# Side-chain swaps in a nanobody against RuvC

The target is RuvC from Chlorobium phaeovibrioides, an enzyme that cuts four-way DNA junctions during recombination. The site spans strands, a neighbouring helix rich in glutamate, and nearby loops. All structures and binding changes here come from computation, not measurement.

Target sequence: MVVLGIDPGSLATGYGVVSGDGRESFRALSCGLIRLHPRKSHAVRVGEIYRELSELIGELKPDRVAIETAFVGKNVQSALKLGQVRGAIMALSFNSGVPIFEYAPREVKSAVTGRGGAAKEQVAFMVASMLSLSSVPKPFDVTDALGVALCDLLRCGGGQKERQTDMKGSGGGLCGWGDFVRASPDRVL

Starting nanobody: QVQLQESGGGLVQPGGSLRLSCAASGFTLKHYKLSWVRQAPGEGREWVSDIESGGDIIFYADSVKGRFTIARDNVKNTLYLLMDSLKSDDTAVYYCARPNPRVPGYGEEGYHWGQGTQVTVSS

Predicted complex (target, then binder):
């Protein structure tokens, strides 16, 4: 199973592509930062994010896209710009035939560290450890993107022992029916 | 058909330099994490360096830090390893590797490998 994780931003967008086998065996296939020139128009920056991620999706062919929930601050203009970036990523996922899933920052932190209130440094350390990276990559946008991909894999891969006792017949939590799972998230076993 | 072809190895004196190349075909290397791995005679494979798809995220084994530089050229679809201050301990066959997205784990089966290029550091 291959997941593209995205930490969207209007000036910098982090991405991470992670593979996993439904056990706690994870591998980073690709990660980096899409840096956007601050003097280009917002529309051009959105288009560049779309193009770069489209090329990545075409090459690595992820089974799922995972994106972190936007935080709405006081600045309405910044929130609108971020919403447009997120909208472009959602449209890209749709156009690529790849289902997209959204996770709150607390969900990502809980999945990766076991604590929903973990500091970003703790999350980044755990991400590097789970992926067997030789050091923690910078900036946090990259480890946040890898983290949301890992969160999605952990929720799909059945790596949590407690869910096996609820499995009857279908082998609940299988990500091969991810569109169904996203449409009915309360039915994930 | 994913293919990786290493070249640029040879015999060099201690303190010398070499540039290894890894030509990629059948895929766009820009989008992958790429690795150099070496194998000395009678030993297992030793990880040397990684470059992530972003290009700014680079890792080195402690044994080569400050002496080796990993780089890539996305136009030529080629990965490089610039080796300076070579030591006799650097004598090995050097491989480039790309992960196989559909094979989980870090074993040899989880990567596409080149044929390797011999580096010999000897006076």

Numbering runs sequentially along each chain, with no antibody scheme. Residues belong to the nanobody unless marked as the target's. Each candidate is made from the best design so far, called the template.

## Candidate 1: T28→S

Does the T28→S variant bind the target less well than the template?

Prediction: No, about as well. In CDR1, threonine only grazes target E59, and serine does the same, so the missing methyl group seems to matter little. The starting design remains the template.

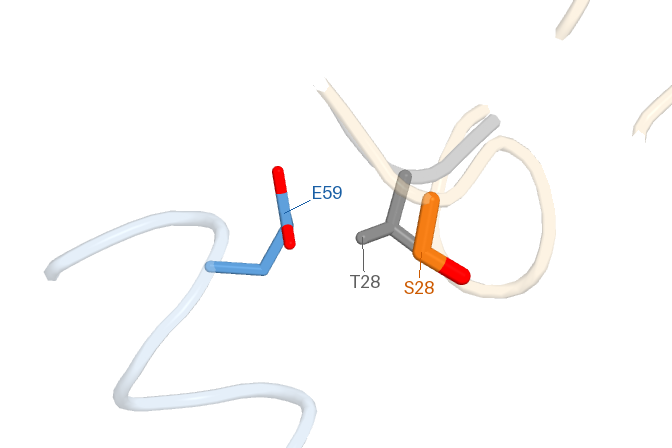
T28→S beside target E59, with the old side chain gray, the new one orange and target residues blue. These views use one predicted model apiece and draw its polar contacts as dashes; the text follows the consensus of the predictions, so the two can differ.

## Candidate 2: S53→L

What does S53→L do to affinity?

Prediction: It lowers it sharply. S53 in CDR2 hydrogen-bonds to target Y15, S30 and the backbone of C31. With leucine, the nanobody has no reliable modelled placement, perhaps because the larger side chain lacks room. The swap is dropped.

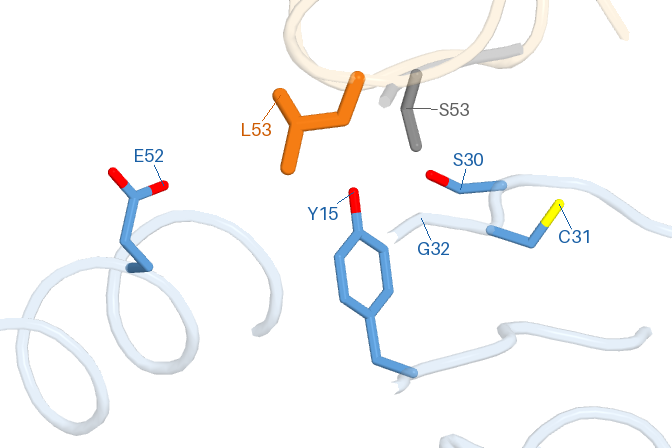
S53→L among target Y15, S30, C31, G32 and E52.

## Candidate 3: K30→N

Gain, loss or no change from K30→N?

Prediction: A large loss. K30 in CDR1 forms salt bridges with target E52 and E55 on the acidic helix. Asparagine, shorter and neutral, cannot replace them, which may explain why no convincing complex emerges. Lysine stays.

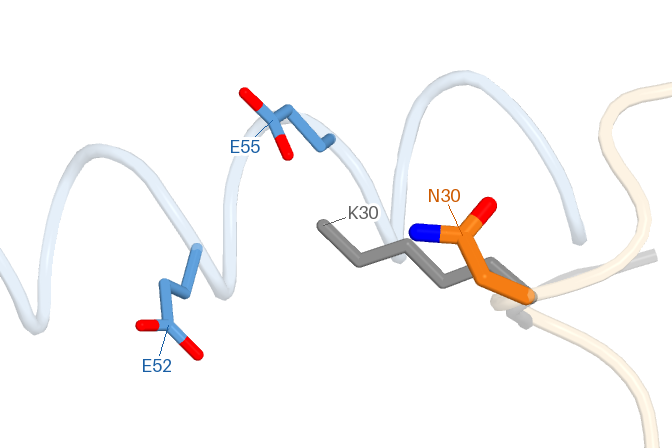
K30→N beside target E52 and E55.

## Candidate 4: F27→R and F59→N

What happens to binding with F27→R and F59→N together?

Prediction: It likely goes down. In CDR1, F27 only brushes target E59, while arginine forms a salt bridge with it. In CDR2, F59 rests against target S134 and S135, while asparagine hydrogen-bonds to both.

Elsewhere, K30 loses its bridge to target E52, and G54 its backbone bond to target C31. The new polar contacts apparently fail to cover the costs, though neither swap can be blamed alone. Both are dropped.

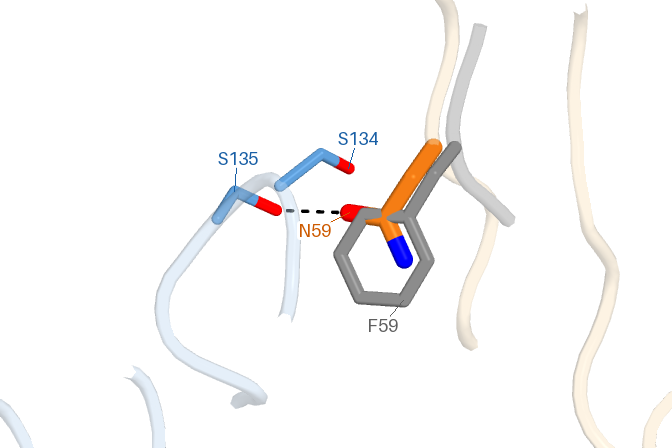
F59→N beside target S134 and S135.

## Candidate 5: G110→S

Does the G110→S variant gain or lose affinity?

Prediction: It gains affinity. Either residue at this CDR3 position hydrogen-bonds through its backbone to target R27, so the contacts don't explain the gain. Replacing flexible glycine may steady the loop. This candidate becomes the template.

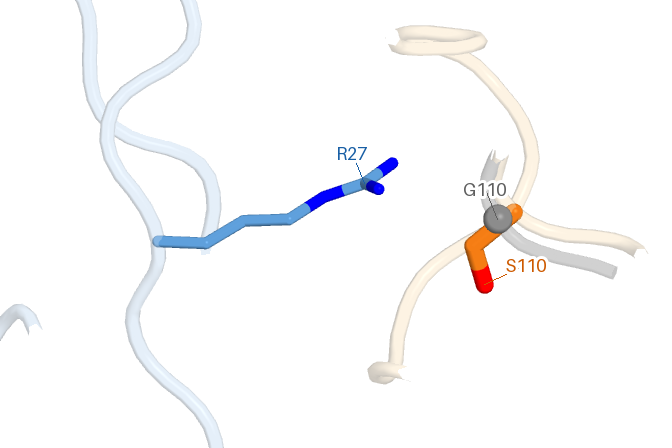
G110→S beside target R27, with the old binder laid onto the new pose.

## Candidate 6: H31→M and P99→H

Does the variant with H31→M and P99→H bind less well than the template?

Prediction: Yes, far less well. H31 in CDR1 lies against target E55, L56 and E59, and its backbone bonds to target S30. P99 in CDR3 sits against target L29. The variant cannot be placed with confidence, and either swap could be responsible. Neither is kept.

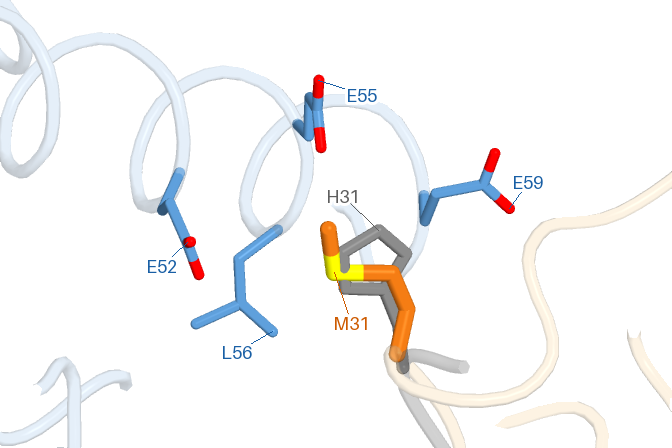
H31→M beside target E52, E55, L56 and E59.

## Candidate 7: P101→I

What does P101→I do to affinity?

Prediction: It lowers it greatly. P101 in CDR3 also leans on target L29. Isoleucine is hydrophobic too, yet gives no dependable pose, suggesting that proline's shape or backbone restraint matters. Proline stays.

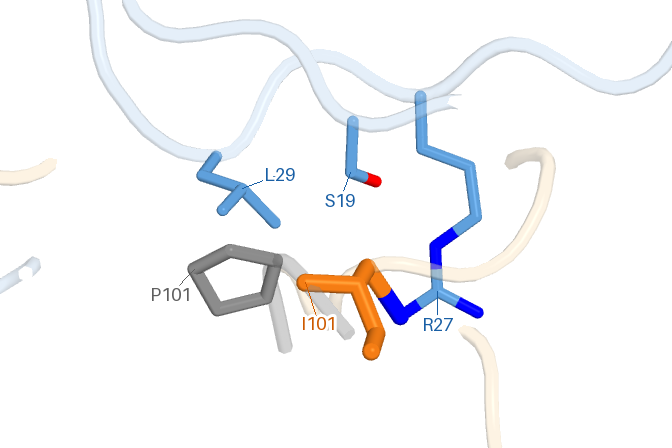
P101→I near target S19, R27 and L29, with the old binder overlaid on the new pose.

## Candidate 8: K30→Y

Gain, loss or no change from K30→Y?

Prediction: A large loss. Tyrosine has more reach than asparagine but likewise lacks lysine's charge for pairing with target E52 and E55. Again the complex is left uncertain, pointing to a need for positive charge here. The template is unchanged.

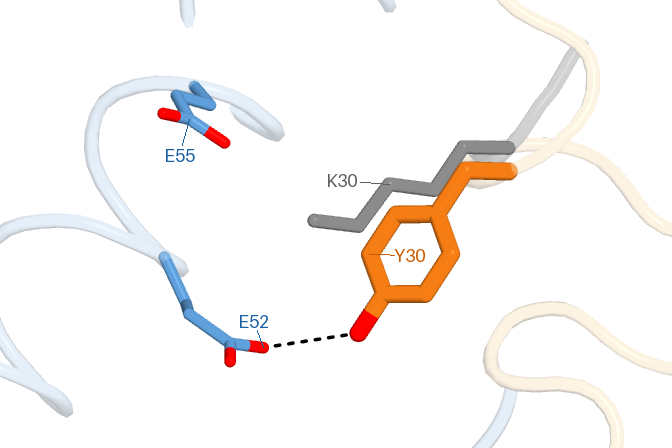
K30→Y beside target E52 and E55.

## Candidate 9: F27→N

What happens to binding in the F27→N variant?

Prediction: It probably goes down, though with some doubt. Phenylalanine's glancing touch on target E59 gives way to no lasting contact. G54 also loses its backbone bond to target C31, and P101 its packing against target L29, although other contacts appear. The ring may support CDR1 from within. F27 stays.

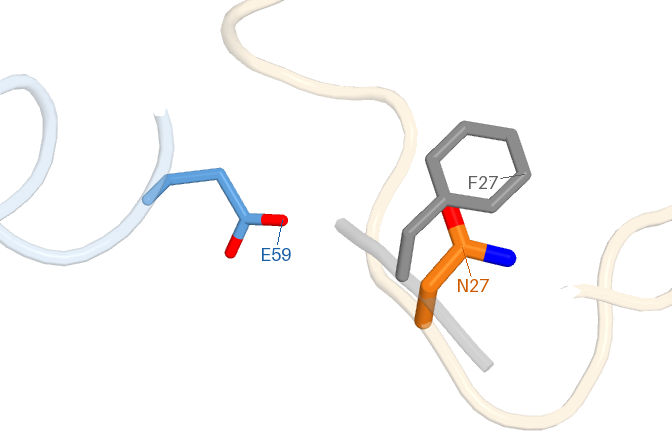
F27→N near target E59.

## Candidate 10: S53→P

Does the S53→P variant gain or lose affinity?

Prediction: It gains affinity. Proline gives up serine's hydrogen bonds and only skims target Y15, S30 and C31. Meanwhile, nanobody K33 and E52 gain bonds to the target backbone at A28 and C31 respectively, while T28 and G54 lose hydrogen bonds.

Serine's bonds therefore look dispensable. Compact proline may fit and stiffen CDR2 where leucine would crowd it. This is the new template.

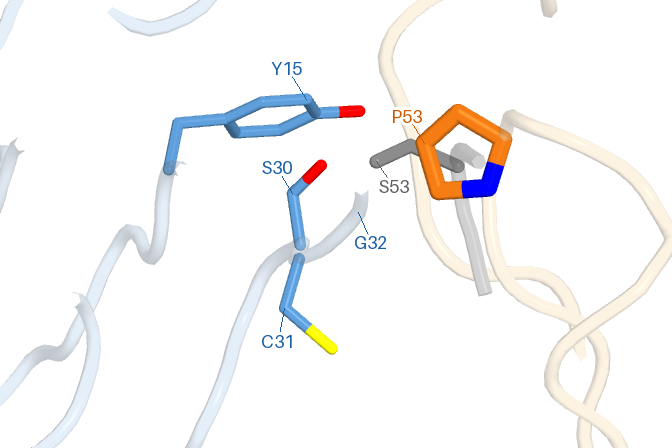
S53→P among target Y15, S30, C31 and G32.

## Candidate 11: E52→M and F59→Q

Does the variant with E52→M and F59→Q bind less well than the template?

Prediction: No, about as well. In CDR2, the nanobody's E52 touches target C31 and bonds to its backbone, whereas methionine lies against target S30 and C31. Glutamine trades F59's packing on target L133, S135 and P137 for packing on target L133 and S134, with hydrogen bonds to the latter. The swaps may each be neutral or may cancel out. The template stands.

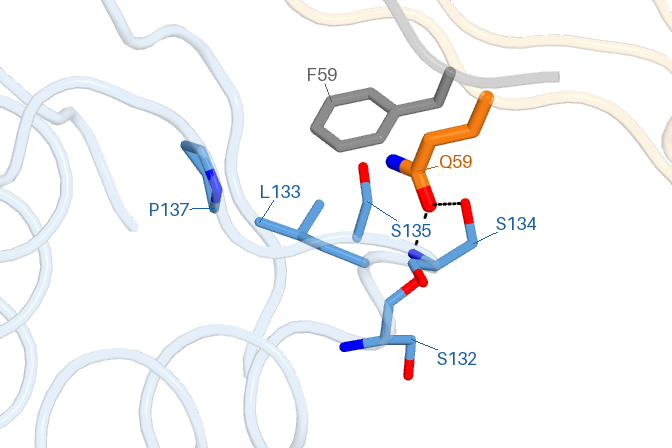
F59→Q beside target S132, L133, S134, S135 and P137.

## Candidate 12: S110→G

What does S110→G do to affinity?

Prediction: It lowers it slightly. The backbone bond to target R27 survives, but K30 loses its salt bridge to target E52, and R102 loses one to target D63. This fits the idea that glycine loosens CDR3. Serine stays.

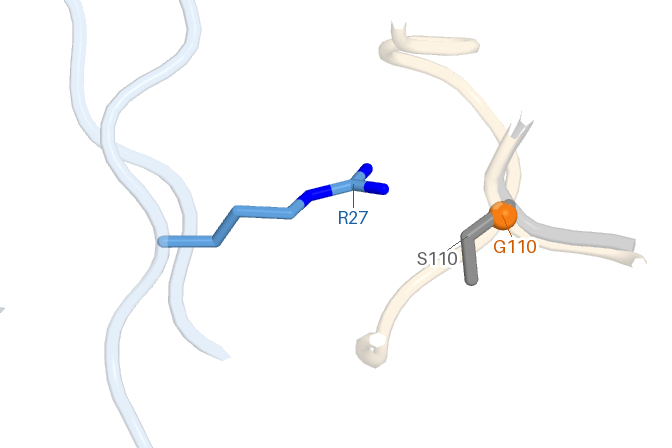
S110→G beside target R27.

## Candidate 13: E52→M and V103→I

Gain, loss or no change from E52→M with V103→I?

Prediction: A gain. Methionine again exchanges glutamate's hydrogen bond for packing across target S30 and C31. In CDR3, isoleucine keeps valine's backbone bond to target R27. A neutral side chain at 52 may sit more comfortably against the strand, but neither swap is tested alone, so the credit belongs to the pair. Both enter the template.

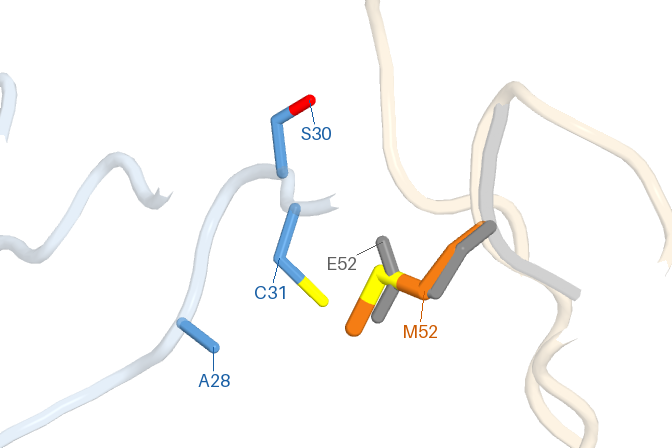
E52→M beside target A28, S30 and C31.

## Candidate 14: K33→I and P101→W

What happens to binding with K33→I and P101→W together?

Prediction: It likely falls steeply. In CDR1, isoleucine keeps K33's backbone pairing with target L29 and packs along target A28 to S30, but loses the hydrogen bond to target A28. Tryptophan contacts target L60 and K61 instead of proline's partner, target L29. Losing proline is a plausible cause, given P101→I, but K33→I may contribute. Both are dropped.

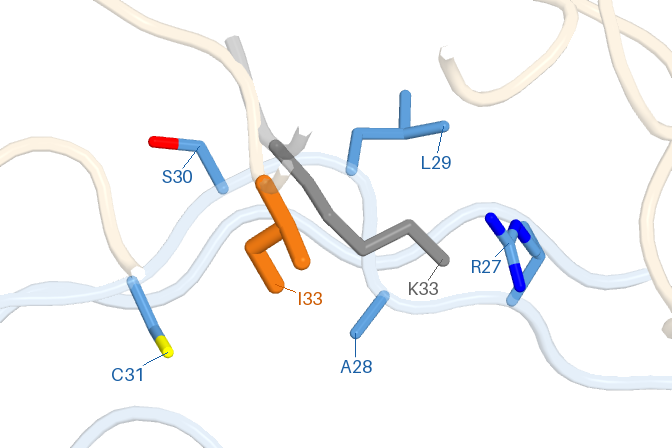
K33→I along target R27, A28, L29, S30 and C31.

## Candidate 15: S110→A

Does the S110→A variant gain or lose affinity?

Prediction: Neither; affinity is about the same. Alanine retains the backbone bond to target R27, and P104 picks up contact with target D21. Serine's hydroxyl thus seems less important than having a small side chain in place of glycine. The template keeps serine.

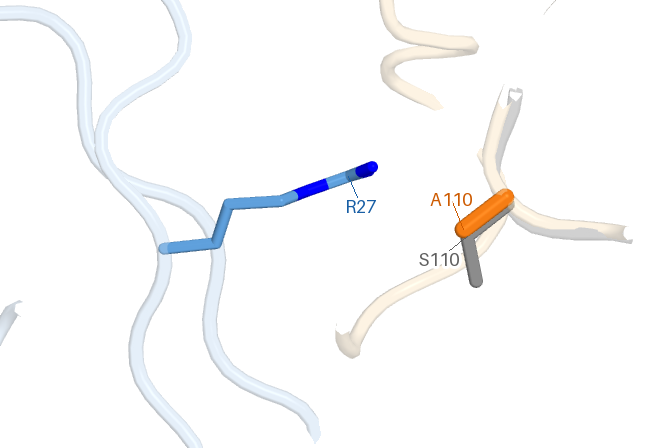
S110→A beside target R27.

## The final design: E52→M, S53→P, V103→I and G110→S

Candidate 13 is the best overall, and is predicted to bind far better than the starting nanobody, with a confidently modelled interface.

Final sequence: QVQLQESGGGLVQPGGSLRLSCAASGFTLKHYKLSWVRQAPGEGREWVSDIMPGGDIIFYADSVKGRFTIARDNVKNTLYLLMDSLKSDDTAVYYCARPNPRIPGYGEESYHWGQGTQVTVSS

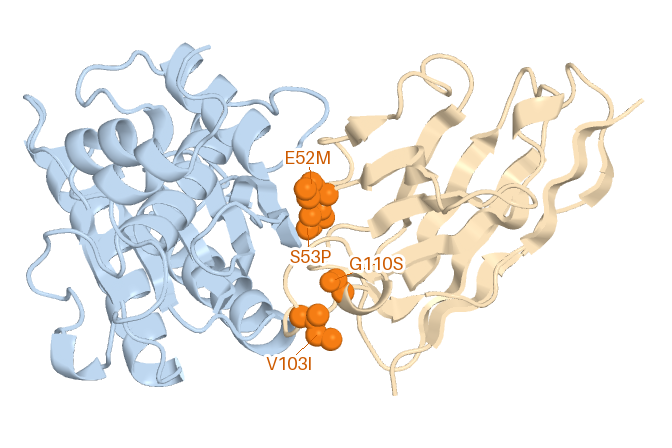
The final complex, with the target pale blue, the nanobody pale orange and side chains that differ from the start as orange spheres.

## What this target wants from a binder

At the target's acidic helix, the predictions favor a positive K30 reaching target E52 and E55, with the rings of H31 and Y32 packed alongside. Along the target's strand, they favor K33 pairing its backbone with target L29, and prolines at 99 and 101 resting against that same residue.

Target R27 is held by the CDR3 backbone at 100, 103, 105 and 110, with Y106 lying against it. Loop shape appears to count here, and serine or alanine is preferred to glycine at 110.

In CDR2, the predictions favor compact proline at 53, and methionine at 52 when paired with isoleucine at 103 in CDR3. Hydrophobic I57 covers target V142 and F59 covers target L133 and P137, although glutamine at 59 is tolerated alongside M52.

The predictions argue against neutral residues at 30, bulk at 53, replacing P101, changing H31 and P99 together, and probably polar residues at 27. Extra hydrogen bonds or salt bridges are no guarantee of better predicted binding.